# Substitutions in an antibody Fv modelled against the bacterial toxin HicA

Target, HicA: MTEKQKRLKADEIIKILSANGFEKAGQKGSHQKWKNNTTGKQVIVPYHKGKQLPIGTLKSIIEGSGIPGKQWK

Starting Fv: VH: DVQLQESGPGLVKPSQSLSLTCSVTGYSITRGLGWNWIRQFPGNKLEWMGYINGAGNTNYNPSLKNRVSITRDTSKNQFFLKLNSVTAEDTARYYCTRRENFKMYWGQGTLVTVSA VL: DIVMTQSQKFMSTSVGDRVSITCKASQNIRSDVAWYQQKPGQSPKLLIYSASNRHTGVPDRFTGSGSGTDFTLTINNMKSEDLADYFCQQHWDWHVTFGAGTKLELK

Predicted starting complex, target first:
């Protein structure tokens, strides 16, 4: 069975990031920077209300965050 | 450049508590995703025991039935394992590890034997 | 707990061989598996994470593949320094679990 990461909207991603110690650290246009000051990790979330992110962008956010895949179901 | 080194008694009597120290150099334990204890039994089986993260929050393997606690001293950049009520089945090589995203980096490990 | 099963405890091999070590997860973990190498008297060392990503400095003869529940570590052109124990580990959860290991031995 191949990987079946469900696409997520930016608000869903932000909720998971916030629950894991990330805080908004800046924004340039639609791109929000989210940083966890405890871990030193940061990710960029393209914010377009109501739209799902491309799967490749979502996978990059997941990997860069260090948050286990279970939380991204 | 980040190093982890385990230390503590190599011999513990049954029913006593096992106490180990992980000394960390090159990185602050107040940062990072997880500072873990993992043990390796005779026969090579690996078991995750728990972690303390950079914020000081802990997460434990429920199979250890609340026998485990992980604490830290941030001024010494050390974190600690305490395992209560040990038996011979707790004989293992104990490793401390640093989690970075989905990677783990391991110390050298220290052998702990539980014997009368 | 997520059980990681390595069905082969020992594998006999020769220098130059292609070796495939398998690992099965008790549930779908997408691609969230890592592989570790452990030589006698040493701590485990990371080879692969996220099923197929080589850690820095790992030779390209080591490849990881699979998704869902079935994962494979492949060593192409086996070398004598590759004789070791190999463990899979899921990183789907904060509570990581390991396979029991596969020891590579010379024929």
């Amino acid at each position: 069975m191949t990987e079946k990461q469900k696409r997520l909207k930016a608000d869903e991603i932000i909720k998971i990031l916030s629950a894991n110690g990330f805080e908004k650290a800046g924004q340039k246009g639609s791109h929000q920077k989210w940083k966890n000051n405890t871990t030193g990790k940061q990710v960029i979330v393209p914010y377009h209300k109501g739209k799902q992110l491309p799967i490749g962008t979502l996978k990059s956010i997941i990997e860069g965050s260090g948050i286990p895949g279970k939380q991204w179901k | 450049d980040v190093q982890l080194q385990e230390s503590g008694p190599g011999l513990v009597k049954p029913s006593q508590s096992l106490s180990l120290t992980c000394s960390v150099t090159g990185y602050s334990i107040t940062r990072g995703l997880g500072w873990n204890w993992i043990r390796q039994f005779p026969g090579n089986k690996l078991e995750w025991m728990g972690y303390i993260n950079g914020a000081g929050n802990t997460n434990y393997n429920p199979s250890l039935k609340n026998r485990v606690s992980i604490t830290r001293d941030t001024s010494k950049n050390q974190f600690f394992l305490k395992l209560n009520s040990v038996t011979a089945e707790d004989t293992a090589r104990y490793y401390c590890t640093r989690r970075e995203n989905f990677k783990m980096y391991w110390g050298q490990g220290t052998l702990v034997t539980v014997s009368a | 707990d997520i059980v990681m099963t390595q069905s082969q405890k020992f594998m006999s091999t020769s220098v130059g061989d292609r070796v495939s070590i398998t690992c099965k997860a008790s549930q779908n973990i997408r691609s969230d598996v890592a592989w570790y190498q452990q030589k006698p008297g040493q701590s485990p060392k990371l080879l692969i994470y996220s099923a197929s990503n080589r850690h820095t400095g790992v030779p390209d003869r080591f490849t990881g593949s699979g998704s869902g529940t079935d994962f494979t570590l492949t060593i192409n052109n086996m070398k004598s320094e590759d004789l070791a124990d190999y463990f899979c580990q899921q990183h789907w959860d904060w509570h990581v679990t390991f396979g029991a290991g596969t020891k590579l031995e010379l024929k």

The site spans HicA's N-terminal stretch, the loop around Thr38, strand residue Lys41, and the helices and loop from Ile62 to Lys73. Heavy-chain residues carry the prefix H:, light-chain residues L:, and target residues none. Numbering is sequential along each chain and follows no antibody scheme.

At the start, CDR-H1 meets Thr38, Thr39 and Gly66, while CDR-H3 engages Lys41, Glu63, Gly66 and Ile67. CDR-L1 reaches Glu3 and Gln5, and CDR-L3 covers Pro68, Gly69, Lys70 and Lys73.

All structures and changes in binding described here are computed, not measured. Each candidate is built on, and compared with, the best design so far, called the incumbent.

## Candidate 1

Binding to HicA, given H:p.Gly54Pro + L:p.Ser50Glu, is predicted to drop sharply. In the incumbent, H:Gly54 of CDR-H2 grazes Thr38, and L:Ser50 of CDR-L2 has no stable contact. The candidate yields no reliable complex. Proline may forbid a backbone shape that glycine allows, but the two substitutions cannot be separated.

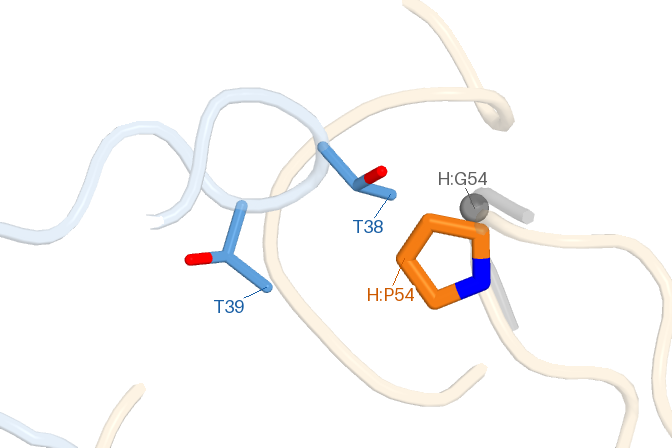
H:p.Gly54Pro near Thr38 and Thr39, overlaid on the incumbent's pose, with the old side chain gray, the new one orange and target residues blue. Here and below, any dashes link polar atoms that lie close in one sampled model; the discussion ignores those that don't recur across predictions.

## Candidate 2

On the matter of H:p.Asn101Ser + L:p.Ser50Tyr, predicted binding is essentially unaffected. H:Asn101 of CDR-H3 hydrogen-bonds to Lys41 and rests against Lys41 and Gly66. The shorter serine instead bonds to the Glu63 backbone, while L:Tyr50 gains packing against Glu63. Gains and losses may cancel, and the incumbent stays.

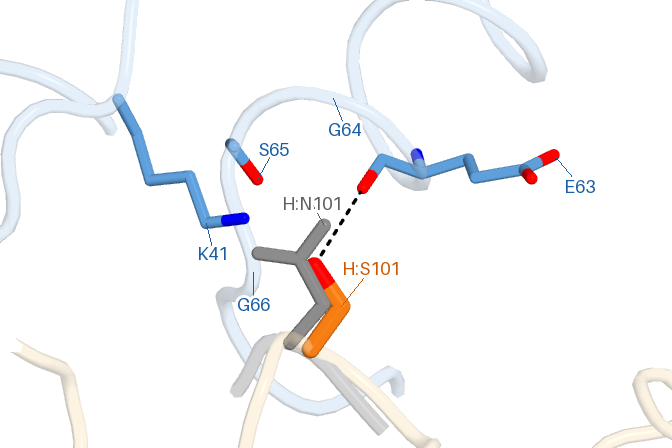
H:p.Asn101Ser with Lys41 and Glu63 to Gly66.

## Candidate 3

In terms of predicted binding, H:p.Gly32Gln + L:p.Asp32Ser is a large step backward. H:Gly32 of CDR-H1 forms a backbone-to-backbone hydrogen bond with Thr38, whereas glutamine only brushes Thr38 and Thr39. L:Ser32 skims Gly69 as the aspartate did, but L:Trp92 loses its backbone bond to Gly69. A side chain at H:32 may prevent the close approach that backbone pairing needs.

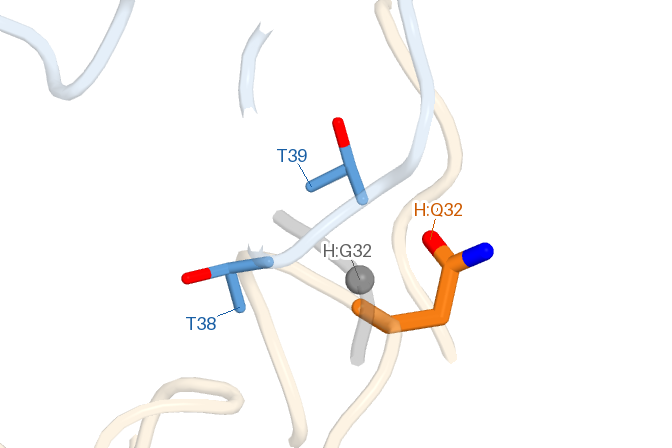
H:p.Gly32Gln with Thr38 and Thr39.

## Candidate 4

The H:p.Leu33Asn + L:p.Trp92His variant is predicted to engage HicA far less strongly than the incumbent. H:Leu33 lies against Thr39 and Gly66. L:Trp92 of CDR-L3 covers Gly69, Lys70 and Lys73, and bonds backbone to backbone with Gly69 and Lys70. No dependable pose emerges for the variant, plausibly because both replacements are more polar and offer less packing surface.

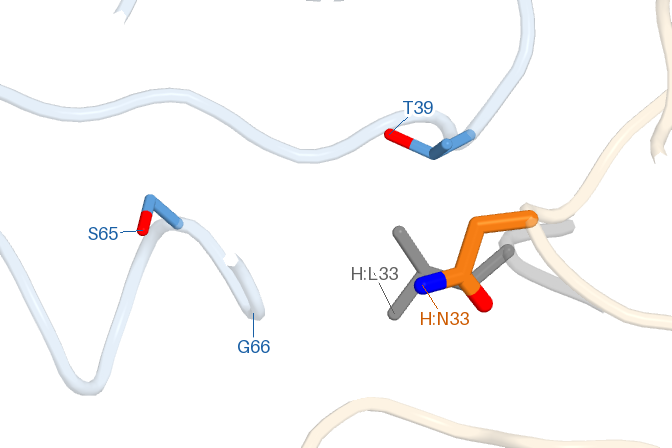
H:p.Leu33Asn near Thr39, Ser65 and Gly66, overlaid on the incumbent's pose.

## Candidate 5

With H:p.Gly32Tyr + L:p.Asp32Glu in place, HicA is predicted to be engaged worse than by the incumbent. Tyrosine gives up the backbone bond to Thr38 for glancing contact with Thr38 and Thr39. The longer L:Glu32 now leans on Gly69, but L:Trp92 loses its bond to that residue and L:Arg30 its packing against Glu3. The added contact apparently does not repay these losses.

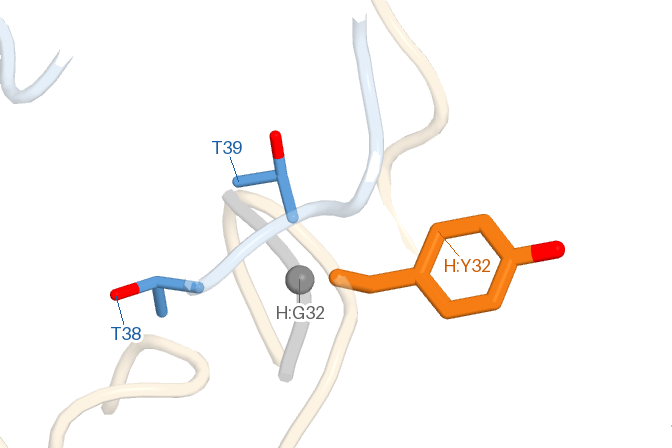
H:p.Gly32Tyr with Thr38 and Thr39.

## Candidate 6

Given H:p.Gly32Leu + L:p.Asp32Tyr, predicted binding falls steeply. Bulky residues replace both the glycine paired with Thr38 and the aspartate beside Gly69, and the Fv cannot be placed with confidence. Crowding is a reasonable inference, although these positions have so far only changed together.

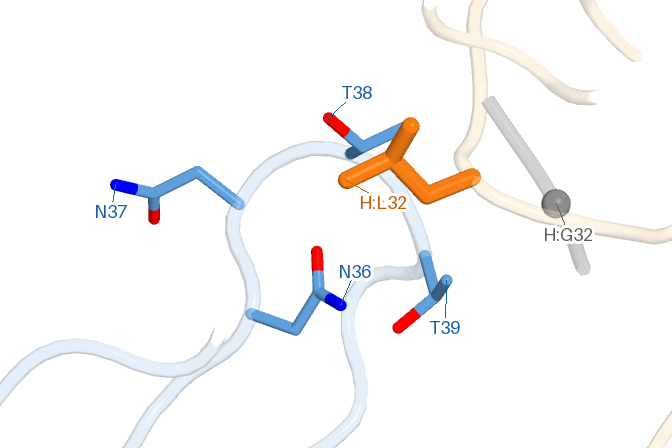
H:p.Gly32Leu near Asn36 to Thr39, overlaid on the incumbent's pose.

## Candidate 7

As for H:p.Arg31Leu + H:p.Asn101Leu, predicted binding suffers badly. H:Arg31 only lightly contacts Asn37 and Thr38, while H:Asn101 hydrogen-bonds to Lys41. The modelled complex becomes uncertain. Leucine cannot form side-chain hydrogen bonds, as both asparagine and serine can at H:101, so lost polarity may contribute.

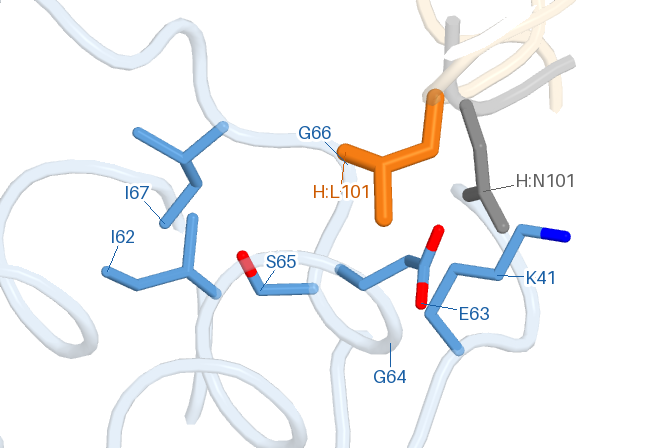
H:p.Asn101Leu near Lys41 and Ile62 to Ile67, overlaid on the incumbent's pose.

## Candidate 8

For predicted binding, H:p.Ala55Ile + L:p.Ser50Ala is a major setback. H:Ala55 of CDR-H2 just reaches Thr38, L:Ser50 has no lasting partner, and the candidate has no trustworthy pose. Isoleucine may be too large here, but the sparse contacts do not explain the result.

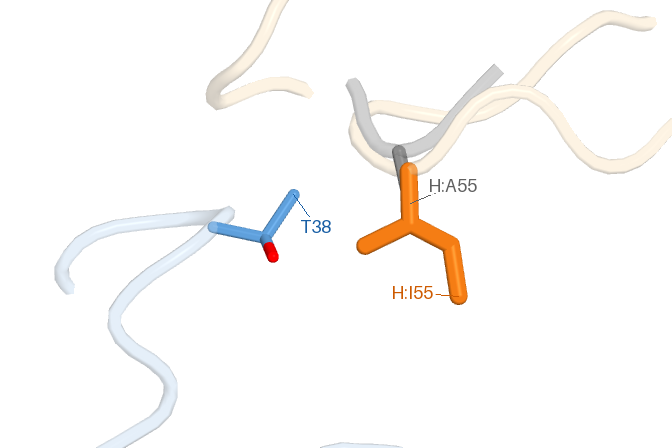
H:p.Ala55Ile with Thr38.

## Candidate 9

The H:p.Ala55Thr + H:p.Met104Leu variant is expected to engage HicA more strongly than the incumbent. Threonine turns alanine's marginal contact with Thr38 into real packing, which may suit a small, partly polar neighbour. H:104 in CDR-H3 makes no steady target contact as either methionine or leucine, although an indirect effect remains possible. Both substitutions are carried forward in the new incumbent.

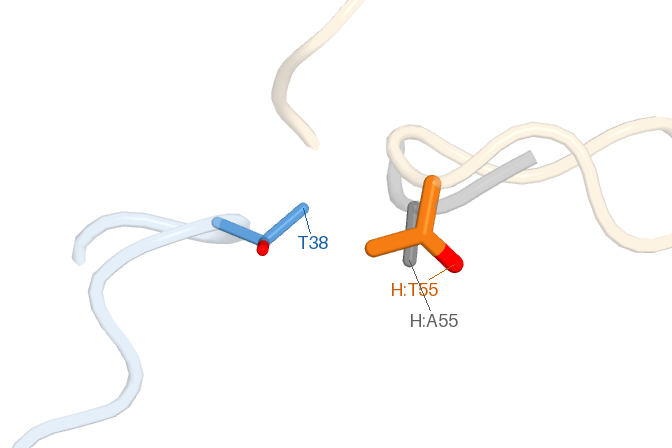
H:p.Ala55Thr with Thr38.

## Candidate 10

With H:p.Arg31Lys + L:p.Asp32Val in place, modelled engagement of HicA is far worse. In the current incumbent, H:Arg31 hydrogen-bonds to the Asn37 backbone and L:Asp32 grazes Gly69. The candidate adopts no convincing pose. Lysine preserves the positive charge, whereas valine replaces an acid with a branched hydrocarbon, making it the more drastic change.

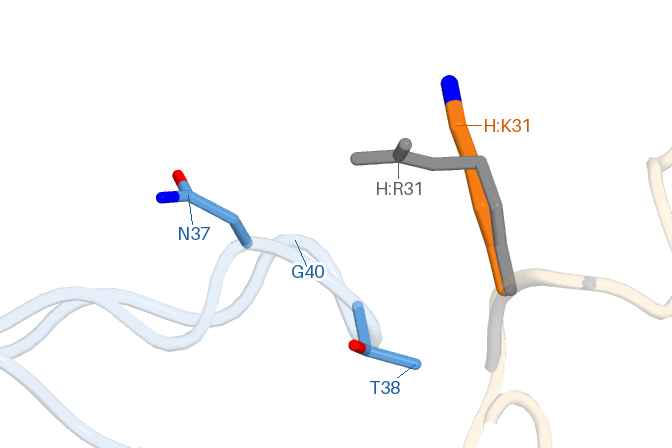
H:p.Arg31Lys near Asn37, Thr38 and Gly40, overlaid on the incumbent's pose.

## Candidate 11

Binding, given H:p.Gly32Tyr + H:p.Thr55Val, is predicted to decline greatly. Both original residues contact Thr38, the glycine through its backbone and the threonine by packing, and no reliable complex is obtained without them. Valine keeps threonine's shape but lacks its hydroxyl. Because H:Tyr32 has already accompanied a loss, this does not show that the hydroxyl matters.

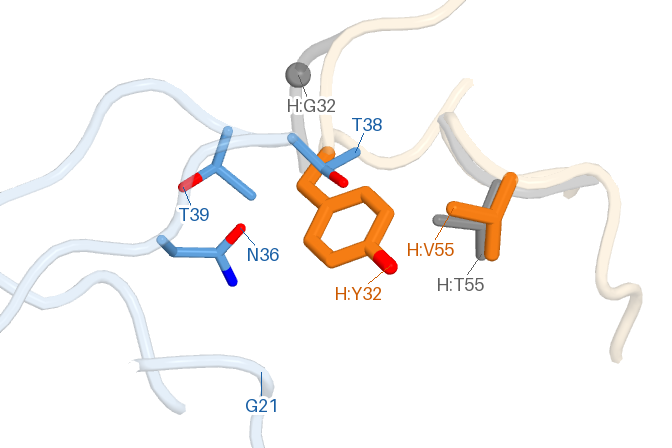
H:p.Gly32Tyr + H:p.Thr55Val near Gly21, Asn36, Thr38 and Thr39, overlaid on the incumbent's pose.

## Candidate 12

On the matter of H:p.Arg31Lys + L:p.Asn28Ile, predicted binding improves. H:Lys31 keeps the bond to the Asn37 backbone and adds packing against Thr38. In CDR-L1, L:Ile28 retains asparagine's contact with Glu3 and also reaches Met1, a suitable hydrophobic partner. Neither substitution can take sole credit, and both enter the new incumbent. Since the lysine is accommodated here, L:Val32 is the likelier liability in candidate 10.

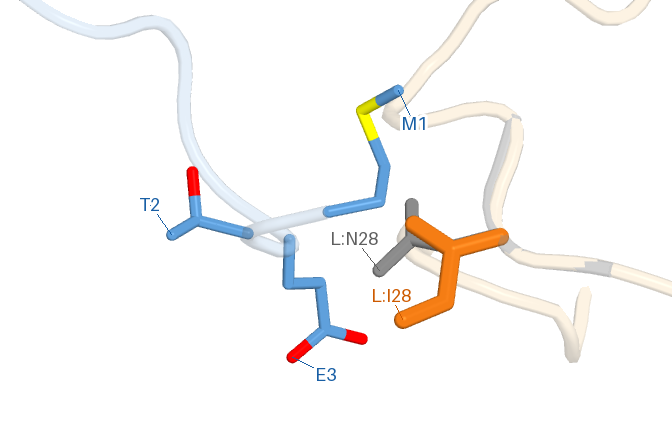
L:p.Asn28Ile with Met1, Thr2 and Glu3.

## Candidate 13

In terms of modelled binding, H:p.Gly54Leu + H:p.Arg99Tyr is a long step back from the incumbent. H:Leu54 packs against Thr38, which glycine only brushed. H:Tyr99 of CDR-H3 bonds to the Gly66 backbone, where arginine merely skirted Gly66 and Pro68. However, H:Lys31 loses its bond to Asn37, H:Gly32 its bond to Thr38, and H:Thr55 its packing there. The new contacts seem to come at the price of displacing this target loop from its partners.

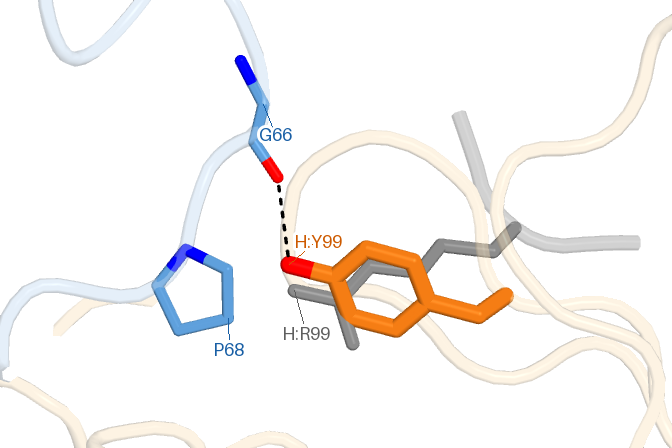
H:p.Arg99Tyr with Gly66 and Pro68.

## Candidate 14

The H:p.Gly32Leu + L:p.Trp92Tyr variant is predicted to hold HicA much more weakly than the incumbent. H:Gly32 pairs with Thr38, while L:Trp92 now lies against Met1, Gly69 and Lys70 and bonds to the Lys70 backbone. The variant's placement is unresolved. Tyrosine may cover less of this patch, but the leucine could account for the loss alone.

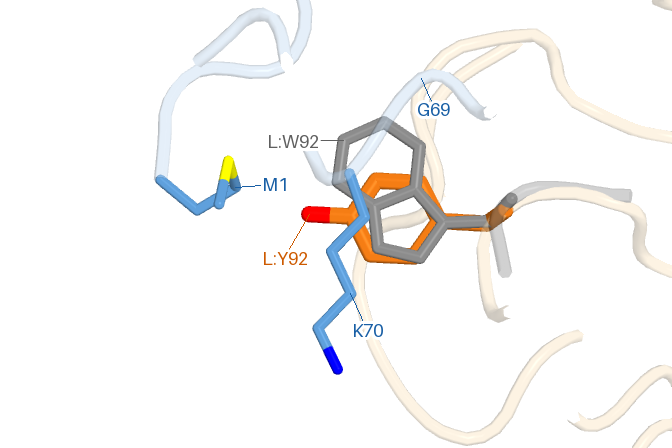
L:p.Trp92Tyr near Met1, Gly69 and Lys70, overlaid on the incumbent's pose.

## Candidate 15

With H:p.Thr55Phe + L:p.Arg30Leu in place, predicted engagement is far poorer than the incumbent's. L:Arg30 of CDR-L1 hydrogen-bonds to Gln5 and the Thr2 backbone, and runs along Glu3, Lys4, Gln5 and Lys73. No credible pose remains. Leucine lacks arginine's reach and hydrogen-bond donors, and phenylalanine may crowd Thr38 where threonine fits.

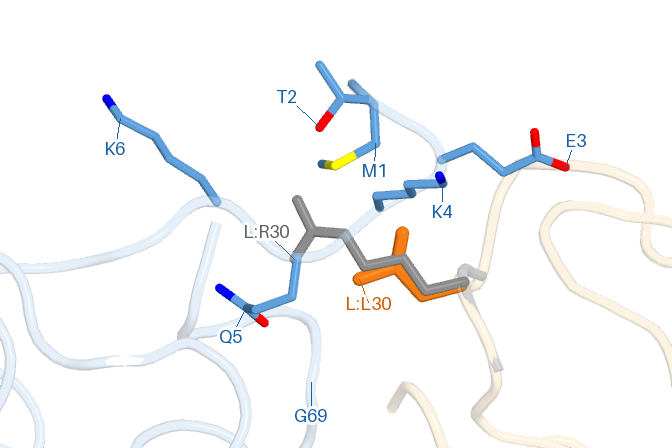
L:p.Arg30Leu near Met1 to Lys6 and Gly69, overlaid on the incumbent's pose.

## Candidate 16

Given H:p.Gly32Tyr + L:p.Arg30Gly, binding is expected to drop heavily. One substitution adds bulk at the backbone pairing with Thr38, and the other removes the side chain that holds HicA's N-terminal stretch. The complex is not confidently modelled, and either change could be responsible.

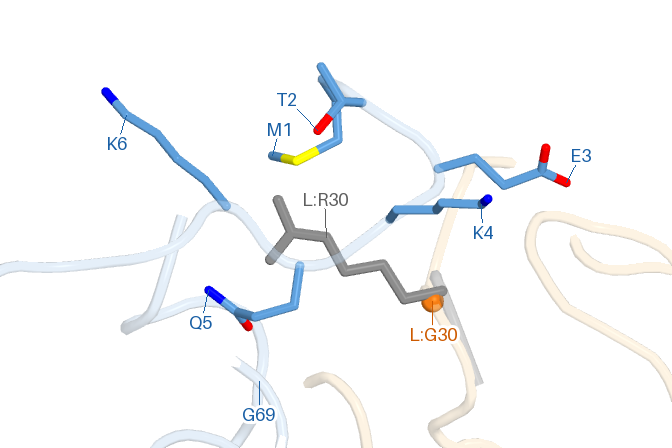
L:p.Arg30Gly near Met1 to Lys6 and Gly69, overlaid on the incumbent's pose.

## Final design and what the predictions favor

The best design is candidate 12, which carries H:p.Arg31Lys + H:p.Ala55Thr + H:p.Met104Leu + L:p.Asn28Ile. It is predicted to bind better than the starting Fv, with a confidently modelled interface.

Final Fv: VH: DVQLQESGPGLVKPSQSLSLTCSVTGYSITKGLGWNWIRQFPGNKLEWMGYINGTGNTNYNPSLKNRVSITRDTSKNQFFLKLNSVTAEDTARYYCTRRENFKLYWGQGTLVTVSA VL: DIVMTQSQKFMSTSVGDRVSITCKASQIIRSDVAWYQQKPGQSPKLLIYSASNRHTGVPDRFTGSGSGTDFTLTINNMKSEDLADYFCQQHWDWHVTFGAGTKLELK

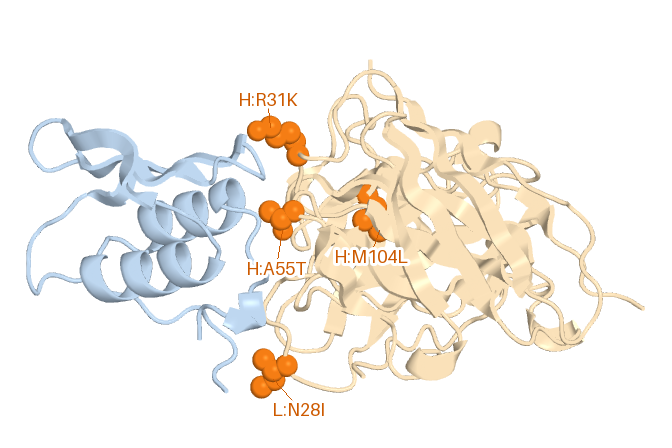
The final complex, with HicA pale blue, the Fv pale orange and side chains that differ from the start shown as orange spheres.

At the Asn37 to Thr39 loop, the predictions favor a close fit. Glycine at H:32 pairs with the Thr38 backbone, flanked by a long hydrogen-bond donor at H:31 and leucine at H:33 against Thr39. A modest threonine at H:55 adds packing.

Around Lys41 and Glu63, they favor a small polar residue at H:101, with H:Phe102 against Glu63, Gly66 and Ile67. Framework residue L:Tyr49 also hydrogen-bonds to Glu63.

On the light-chain side, they favor hydrophobic isoleucine at L:28 for Met1, the long, hydrogen-bonding arginine at L:30 for Thr2 to Gln5, and tryptophan at L:92 over Gly69 and Lys70. L:Asp93 forms a salt bridge with Lys70, and L:Trp94 rests on Pro68. The roles of H:102, L:49, L:93 and L:94 rest on modelled contacts alone, as none was varied.

The predictions argue against replacing H:Gly32, H:Gly54, L:Arg30, L:Asp32 or L:Trp92, against large hydrophobic residues at H:55, and against new contacts that cost existing backbone hydrogen bonds. Every substitution was tested in a pair, so these preferences for individual positions remain inferences.